Tuning a nanobody against a winged helix-turn-helix protein

The starting design is a 114-residue nanobody that sits with its CDR2 against helices of a winged helix-turn-helix domain-containing protein from Actinomycetes, while its framework meets the target's N-terminal loop. The structures and outcomes described here are all computational predictions, likely but not verified by measurement.

Target: MLPENDDDDVGPHPDIRPGAPTPLYEQVADLIEARVRAGELKVESRLPAERDLRDYYGVAYVTIRRAMEILRERGTVQTVHGRGTFVVRMPRSK

Starting nanobody: QVQLVESGGGLVQVGGSLRLSCVVSGSTPRPPGIGWYRQAPGKRREMVADILNPDFISYAGSVKGRFTISRDNAKKTSYLQMNNVKPEDTGVYYCRLRSSSSYWGQGTQVTVSS

Predicted complex (target, then binder):
Amino acid sequence: MLPENDDDDVGPHPDIRPGAPTPLYEQVADLIEARVRAGELKVESRLPAERDLRDYYGVAYVTIRRAMEILRERGTVQTVHGRGTFVVRMPRSK
Amino acid sequence: QVQLVESGGGLVQVGGSLRLSCVVSGSTPRPPGIGWYRQAPGKRREMVADILNPDFISYAGSVKGRFTISRDNAKKTSYLQMNNVKPEDTGVYYCRLRSSSSYWGQGTQVTVSS
């Protein structure tokens, strides 16, 4: 039985703040980097597939793709064709 | 047709422990993320914890350090270990699949008594 007091689905993942000034794709990129800085995602580990990240964060697929582009531009991840996307560097502090 | 069944709820004393289980039945092409939510009477539903994989776990601030979420993909089961429970943990606990469609269990009642 769904909870009665929610006119929407539960919305995106609670770590996503749709009303904040930071664009959603940047929020996702920042959250992934925070996991790397915290040691939760290790350097050389593989990220979940983009469609799994989309479903996990509850955002549009294009948001995930843009987040991955940001992470690649920052040098935090590298996409290896046919193998997936990997953490390749500890991100800088914000 | 995916179904989720929560179990393990009941009465627990303040400071005690309780372990909830969420069994997912039906076919999914890949293991989706699983979330635990709770709702007390008259309050909004809130996320408690969720897990995509061991590297992707989140907790609400109110339960961090006391609750632990885990999953066993072979058994298609998620667990929520509740330690050091408080009266404010009382509510109906639901599990949810994080997929393009929302799938919810029917809920299991947890009541923390002093």

Numbering runs sequentially along each chain, with no antibody scheme. In CDR2, Phe56 lies in a largely hydrophobic pocket, with Leu52 packed nearby, while Asp50 and Ser58 hydrogen bond to the target's His13 and Tyr56. Arg30 in CDR1 forms a salt bridge with target Asp52, and framework Arg45 forms one with target Asp6.

The first design changes Asp55 to Tyr, Phe56 to Leu, Ser58 to Phe and Arg96 to Ser. Asp55 rests on target Leu41, and Phe56 on target Arg35, Leu41, Pro48, Leu53, Tyr56 and Tyr57. Ser58 bonds to target His13, Arg35 and Tyr56, while Arg96 grazes the N-terminal loop. The combination is expected to reduce affinity sharply, and the model cannot place the nanobody reliably. An underfilled pocket and the loss of a hydroxyl are both plausible causes.

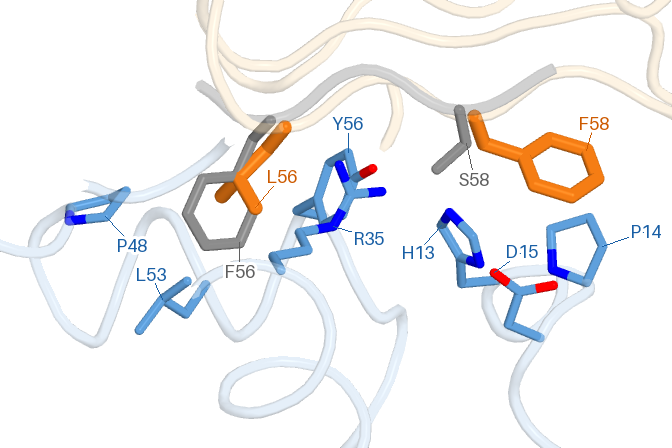
Phe56 to Leu and Ser58 to Phe near target His13, Arg35 and Tyr56, with old side chains gray, new ones orange and target residues blue. Here and below, any dashes link polar atoms that lie close in one sampled model; a bond that most other predictions lack is treated as absent in the text.

Back on the starting design, Leu52 to Val shortens a side chain that touches target Pro48, Asp52 and Tyr56. This is expected to reduce affinity. Valine no longer reaches target Asp52, and the binder's Asp50 loses its hydrogen bonds, although Arg98 gains one to the backbone of target Gly11. The shorter side chain probably supports the neighboring polar contacts less well.

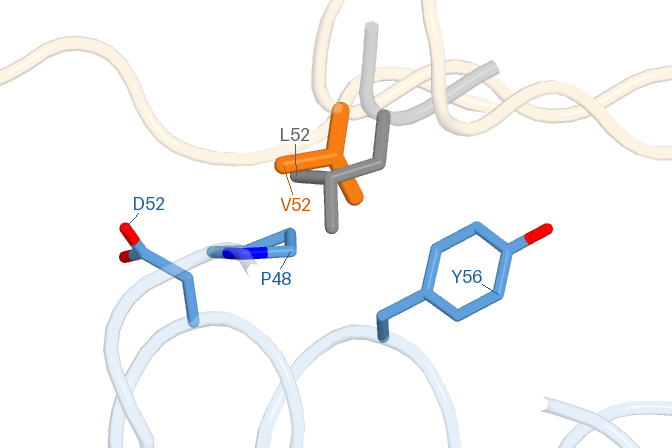
Leu52 to Val beside target Pro48, Asp52 and Tyr56.

Ser100 to Tyr enlarges a CDR3 residue that only brushes target Asp55. Predicted affinity stays about the same, and the starting design is retained. The ring finds no lasting partner, though neighboring Ser99 now leans on target Asp55.

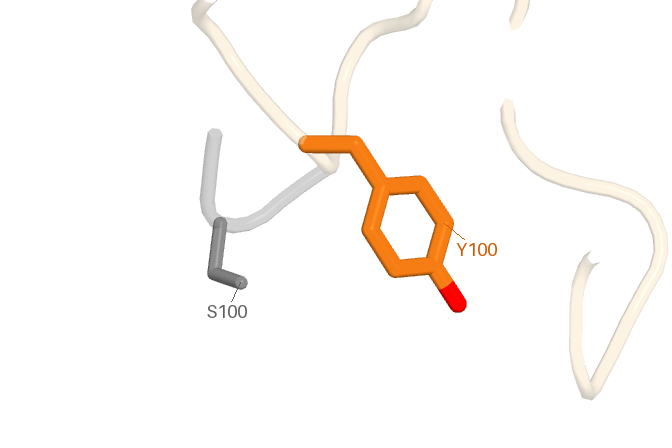
Ser100 to Tyr, with the old binder laid onto the new pose and no target residue close enough to draw.

The next design pairs Phe56 to Trp, in the pocket, with Ser99 to Leu, at the fringe of target Asp55. Together they are expected to enhance affinity, and this becomes the best design so far. Tryptophan touches the same target residues as phenylalanine, and Leu99 remains peripheral. I suspect the larger ring fills the pocket more completely, but the two replacements are not tested separately.

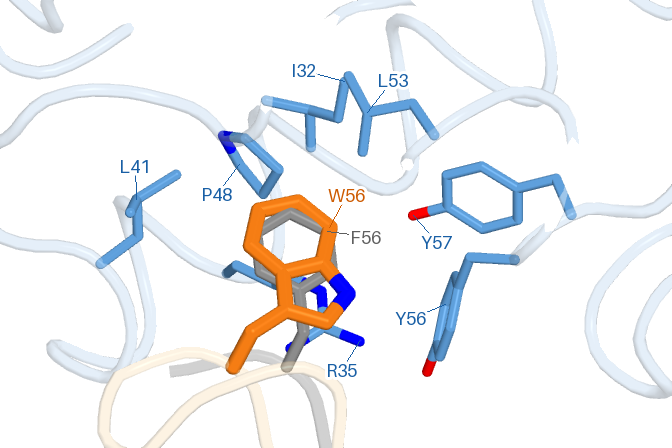
Phe56 to Trp among target Ile32, Arg35, Leu41, Pro48, Leu53, Tyr56 and Tyr57.

Leu52 to Val is now tried in this background, where leucine still lies on target Pro48, Asp52 and Tyr56. A large reduction in affinity is expected. The pose shifts, and although Trp56 reaches target Ile32, the contact with target Asp52 and the binder's Asp50 hydrogen bonds disappear again. The larger ring evidently does not make up for the shorter neighbor.

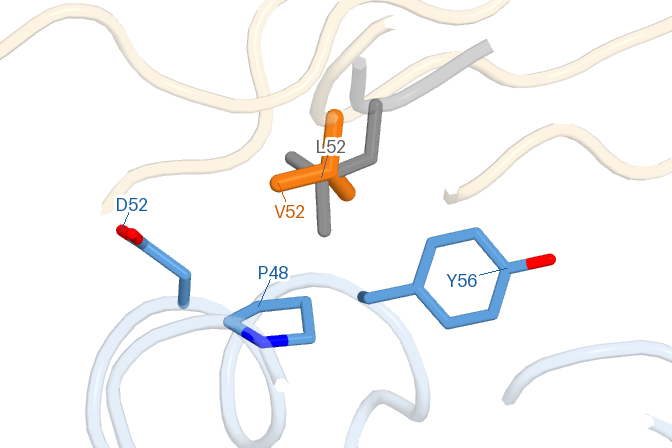
Leu52 to Val against target Pro48, Asp52 and Tyr56.

Another design combines Leu52 to Asp, Ser58 to Tyr, Leu99 to Val and Ser102 to Asp. Leu52 has its usual packing, Ser58 bonds to target Arg35 and Tyr56, and the other two skim target Asp55 and Val10, respectively. These are expected to reduce affinity greatly, and no dependable pose emerges. A carboxylate beside target Asp52 could be repelled, and a ring at 58 could crowd a polar site.

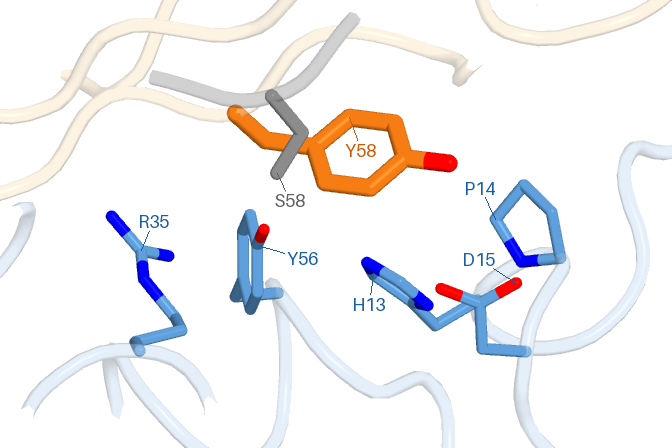
Ser58 to Tyr near target His13, Pro14, Arg35 and Tyr56.

Leu99 to Asn and Ser100 to Gly alter CDR3 residues in marginal contact with target Asp55 and Val10, respectively. The pair is expected to reduce affinity. Both new residues just graze target Asp55, and the binder's Arg98 comes off target Tyr56. A more flexible loop may hold that arginine less well.

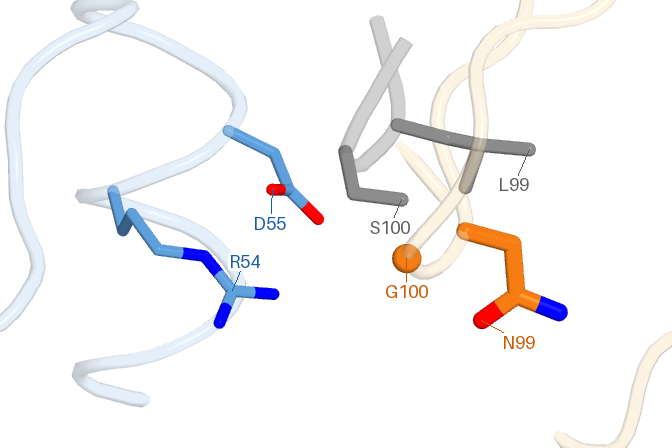
Leu99 to Asn and Ser100 to Gly near target Arg54 and Asp55.

Asp50 to Ala removes the carboxylate that bonds to target His13 and Tyr56. Affinity is expected to fall. Alanine still touches the tyrosine, but the pose shifts and Arg30 loses its salt bridge to target Asp52. New framework bonds to the target backbone apparently do not compensate, which suggests that Asp50 helps set the nanobody's orientation.

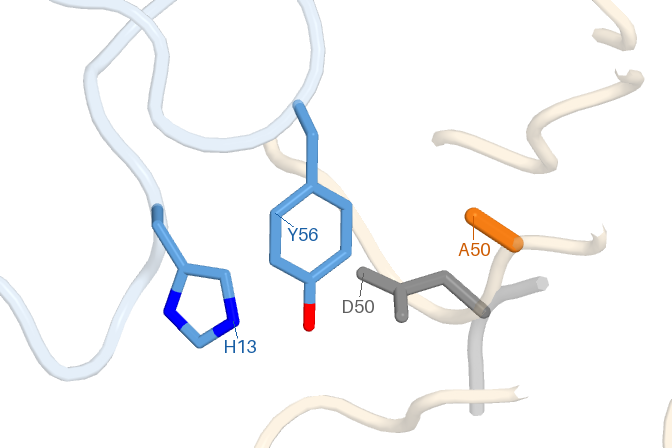
Asp50 to Ala beside target His13 and Tyr56.

Next come Leu52 to Ile, on target Pro48, Asp52 and Tyr56, and Ser100 to Ala, at the edge of target Val10. This design is expected to reduce affinity. Alanine only brushes target Asp55, while isoleucine, branched like valine, keeps the proline and tyrosine but misses target Asp52. That lost contact may be the cost in this background.

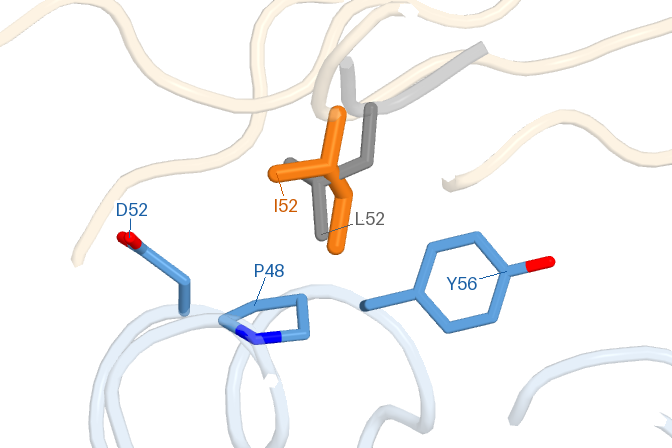
Leu52 to Ile with target Pro48, Asp52 and Tyr56.

Asp50 to Arg reverses the charge facing target His13 and Tyr56. The expected result is a steep reduction in affinity. Arginine bonds to the backbone of target Tyr56 instead, and in the shifted pose Ser58 trades target Arg35 for His13, while Arg98 leaves the tyrosine. A long hydrogen-bond donor seems a poor substitute for a short acceptor.

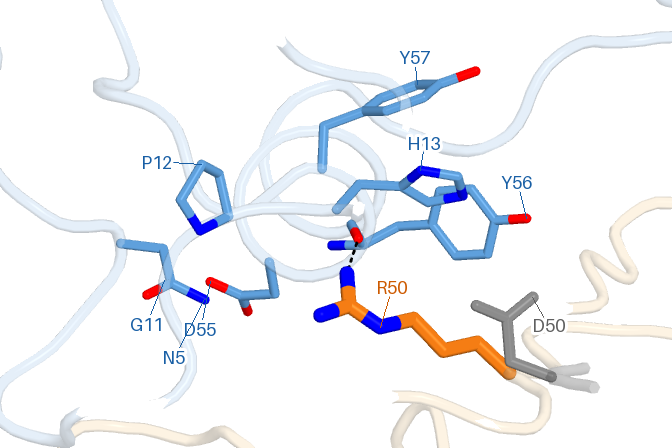
Asp50 to Arg among target Gly11, Pro12, His13, Asp55 and Tyr56.

Asp50 to Ile is paired with Asp55 to Asn, the first replacing those same hydrogen bonds and the second a residue now just grazing target Glu40. They are expected to reduce affinity. Isoleucine rests on target Tyr56 and asparagine stays marginal. The pose moves, and Ser58 exchanges its bonds to target Arg35 and Tyr56 for one to His13. Hydrophobic contact probably cannot replace the carboxylate's bonds.

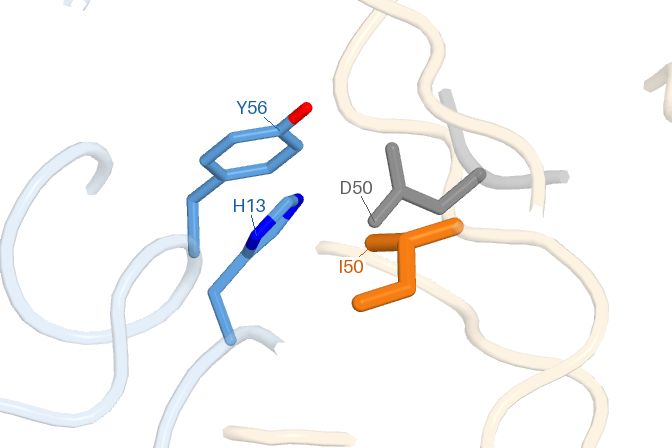
Asp50 to Ile next to target His13 and Tyr56.

The following design makes Leu52 to Phe, Asn53 to Gly, Ser101 to Arg and Ser102 to Gly. Beside the packed Leu52, Asn53 brushes target Pro48, and both serines brush target Val10. Affinity is expected to drop substantially. Yet phenylalanine keeps all of leucine's partners and Arg101 gains a salt bridge to target Glu4, so the contacts do not explain the result.

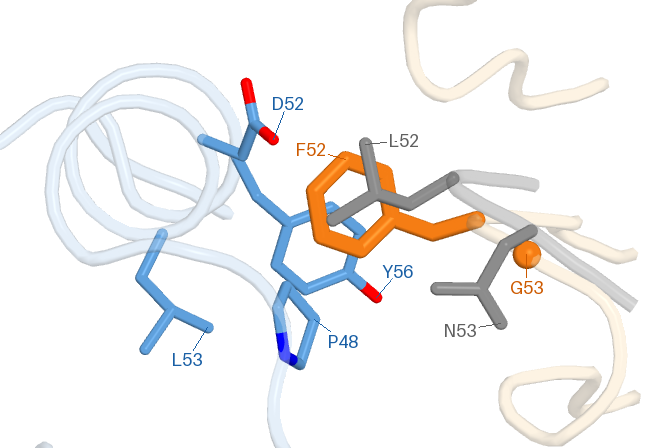
Leu52 to Phe and Asn53 to Gly near target Pro48, Asp52, Leu53 and Tyr56.

Arg98 to Tyr changes a CDR3 residue lying against target Asp55 and Tyr56. This single replacement is expected to enhance affinity and gives the best design so far. Tyrosine packs against target His13 and Tyr56, and Arg96 gains a bond to the backbone of target Gly11, although Leu52 slips off target Asp52. A flat, rigid ring probably suits these aromatic neighbors better than a flexible charged chain.

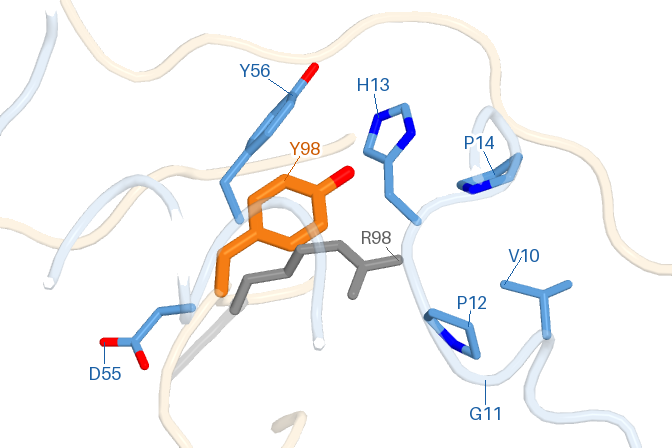
Arg98 to Tyr among target Gly11, His13, Asp55 and Tyr56.

With Tyr98 in place, Ser100 to Asn again probes the fringe of target Asp55. No real change in affinity is expected, so serine stays. Asparagine makes the same glancing contact, as one might expect at the rim of an interface.

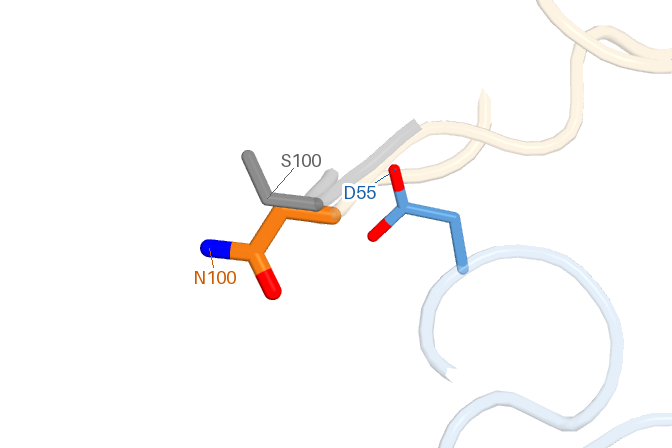
Ser100 to Asn near target Asp55.

Asp50 to Ile and Asp55 to Asn return, joined by Arg96 to Trp and Leu99 to Ile. Asp50 bonds to target His13 and Tyr56, and Arg96 to target Gly11. Asp55 skims target Glu40 and Leu41, and Leu99 skims target Asp55. The set is expected to reduce affinity markedly. The hydrogen bonds from 50 and 96 vanish, likely loosening the fit, and in the shifted pose Trp56 loses target Tyr57 and Tyr98 loses target His13.

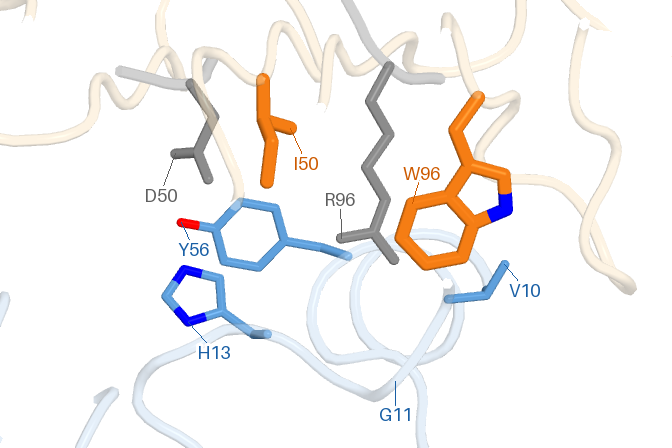
Asp50 to Ile and Arg96 to Trp near target Val10, Gly11, His13 and Tyr56.

Tyr103 to Phe removes a hydroxyl from a CDR3 residue with no persistent target contact. Affinity is expected to be essentially unchanged, and tyrosine is kept. Phenylalanine does not engage the target either.

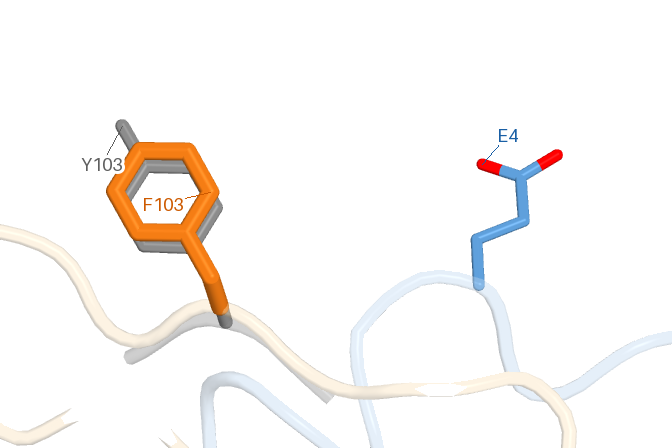
Tyr103 to Phe with target Glu4 nearby.

The next design brings together Thr28 to Gly, Leu52 to Ile, Ser100 to Tyr and Ser101 to Arg. Thr28 in CDR1 and Ser101 have no stable partners, Leu52 now touches only target Pro48 and Tyr56, and Ser100 grazes target Asp55. The combination is expected to enhance affinity and becomes the best design so far. The pose shifts, Arg101 bonds to the backbone of target Asp7, and Ser58 releases target Tyr56. Gly28 and Tyr100 add no firm contact. Isoleucine may be tolerated now because the contact with target Asp52 is already gone. Arginine plausibly suits the acidic loop, but it also appeared in a much poorer design, and no single replacement can be credited.

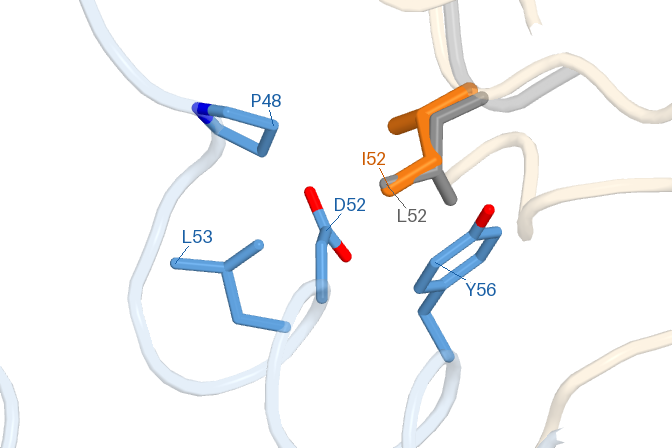
Leu52 to Ile beside target Pro48, Asp52, Leu53 and Tyr56.

From there, a design makes Asp50 to Thr, Ser58 to Gln, Tyr98 to Glu and Tyr100 to Asn. Asp50 and Tyr98 both engage target His13 and Tyr56, Ser58 bonds to target Arg35, and Tyr100 brushes target Asp55. This is expected to reduce affinity severely, and the model finds no trustworthy pose. Disturbing both the polar and the aromatic contacts around target His13 and Tyr56 is probably too much.

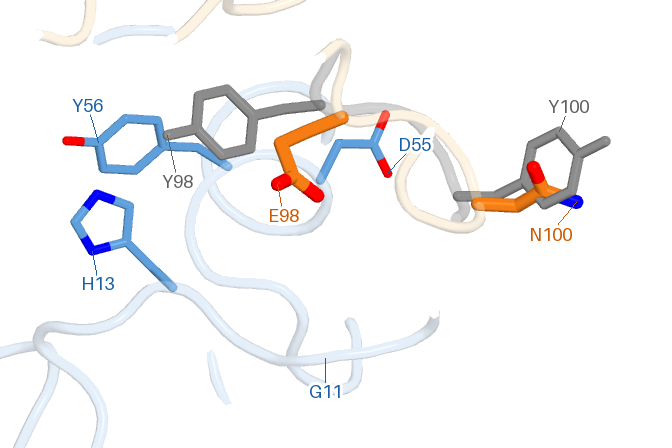
Tyr98 to Glu and Tyr100 to Asn, with the variant laid onto the earlier design's pose near target Gly11, His13, Asp55 and Tyr56.

The best design overall carries Thr28 to Gly, Leu52 to Ile, Phe56 to Trp, Arg98 to Tyr, Ser99 to Leu, Ser100 to Tyr and Ser101 to Arg. It has a confidently modelled interface and is expected to enhance affinity greatly over the start.

Final nanobody: QVQLVESGGGLVQVGGSLRLSCVVSGSGPRPPGIGWYRQAPGKRREMVADIINPDWISYAGSVKGRFTISRDNAKKTSYLQMNNVKPEDTGVYYCRLYLYRSYWGQGTQVTVSS

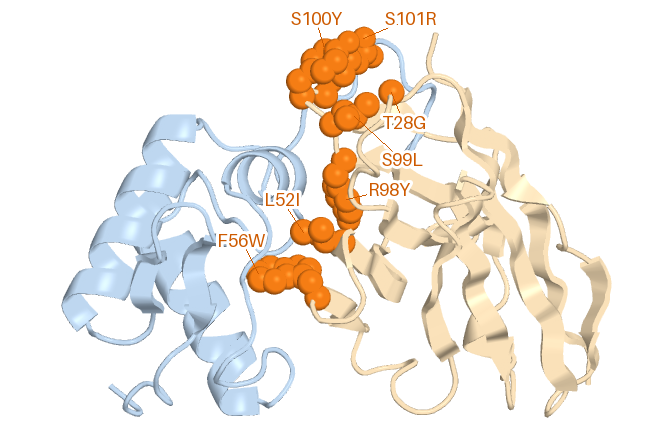
The whole final complex, with the target pale blue, the binder pale orange and side chains that differ from the start as orange spheres.

The predictions favor a binder built around the target's His13, Tyr56 and the adjoining pocket. They favor a large aromatic at binder position 56, a short carboxylate at 50 and a tyrosine ring at 98. Position 52 suits leucine or, in the right background, isoleucine, against target Pro48 and Tyr56. A small hydroxyl at 58 holds target Arg35. At the edges, Arg96 and Arg101 bond to the backbone of the N-terminal loop, and Arg30 and Lys64 pair with target Asp52 and Glu40. Positions 100 and 103 look permissive.

The predictions argue against valine at 52 and against replacing Asp50, since every design that does so fares worse. Larger side chains at 58 also look risky, though they are only seen alongside other replacements.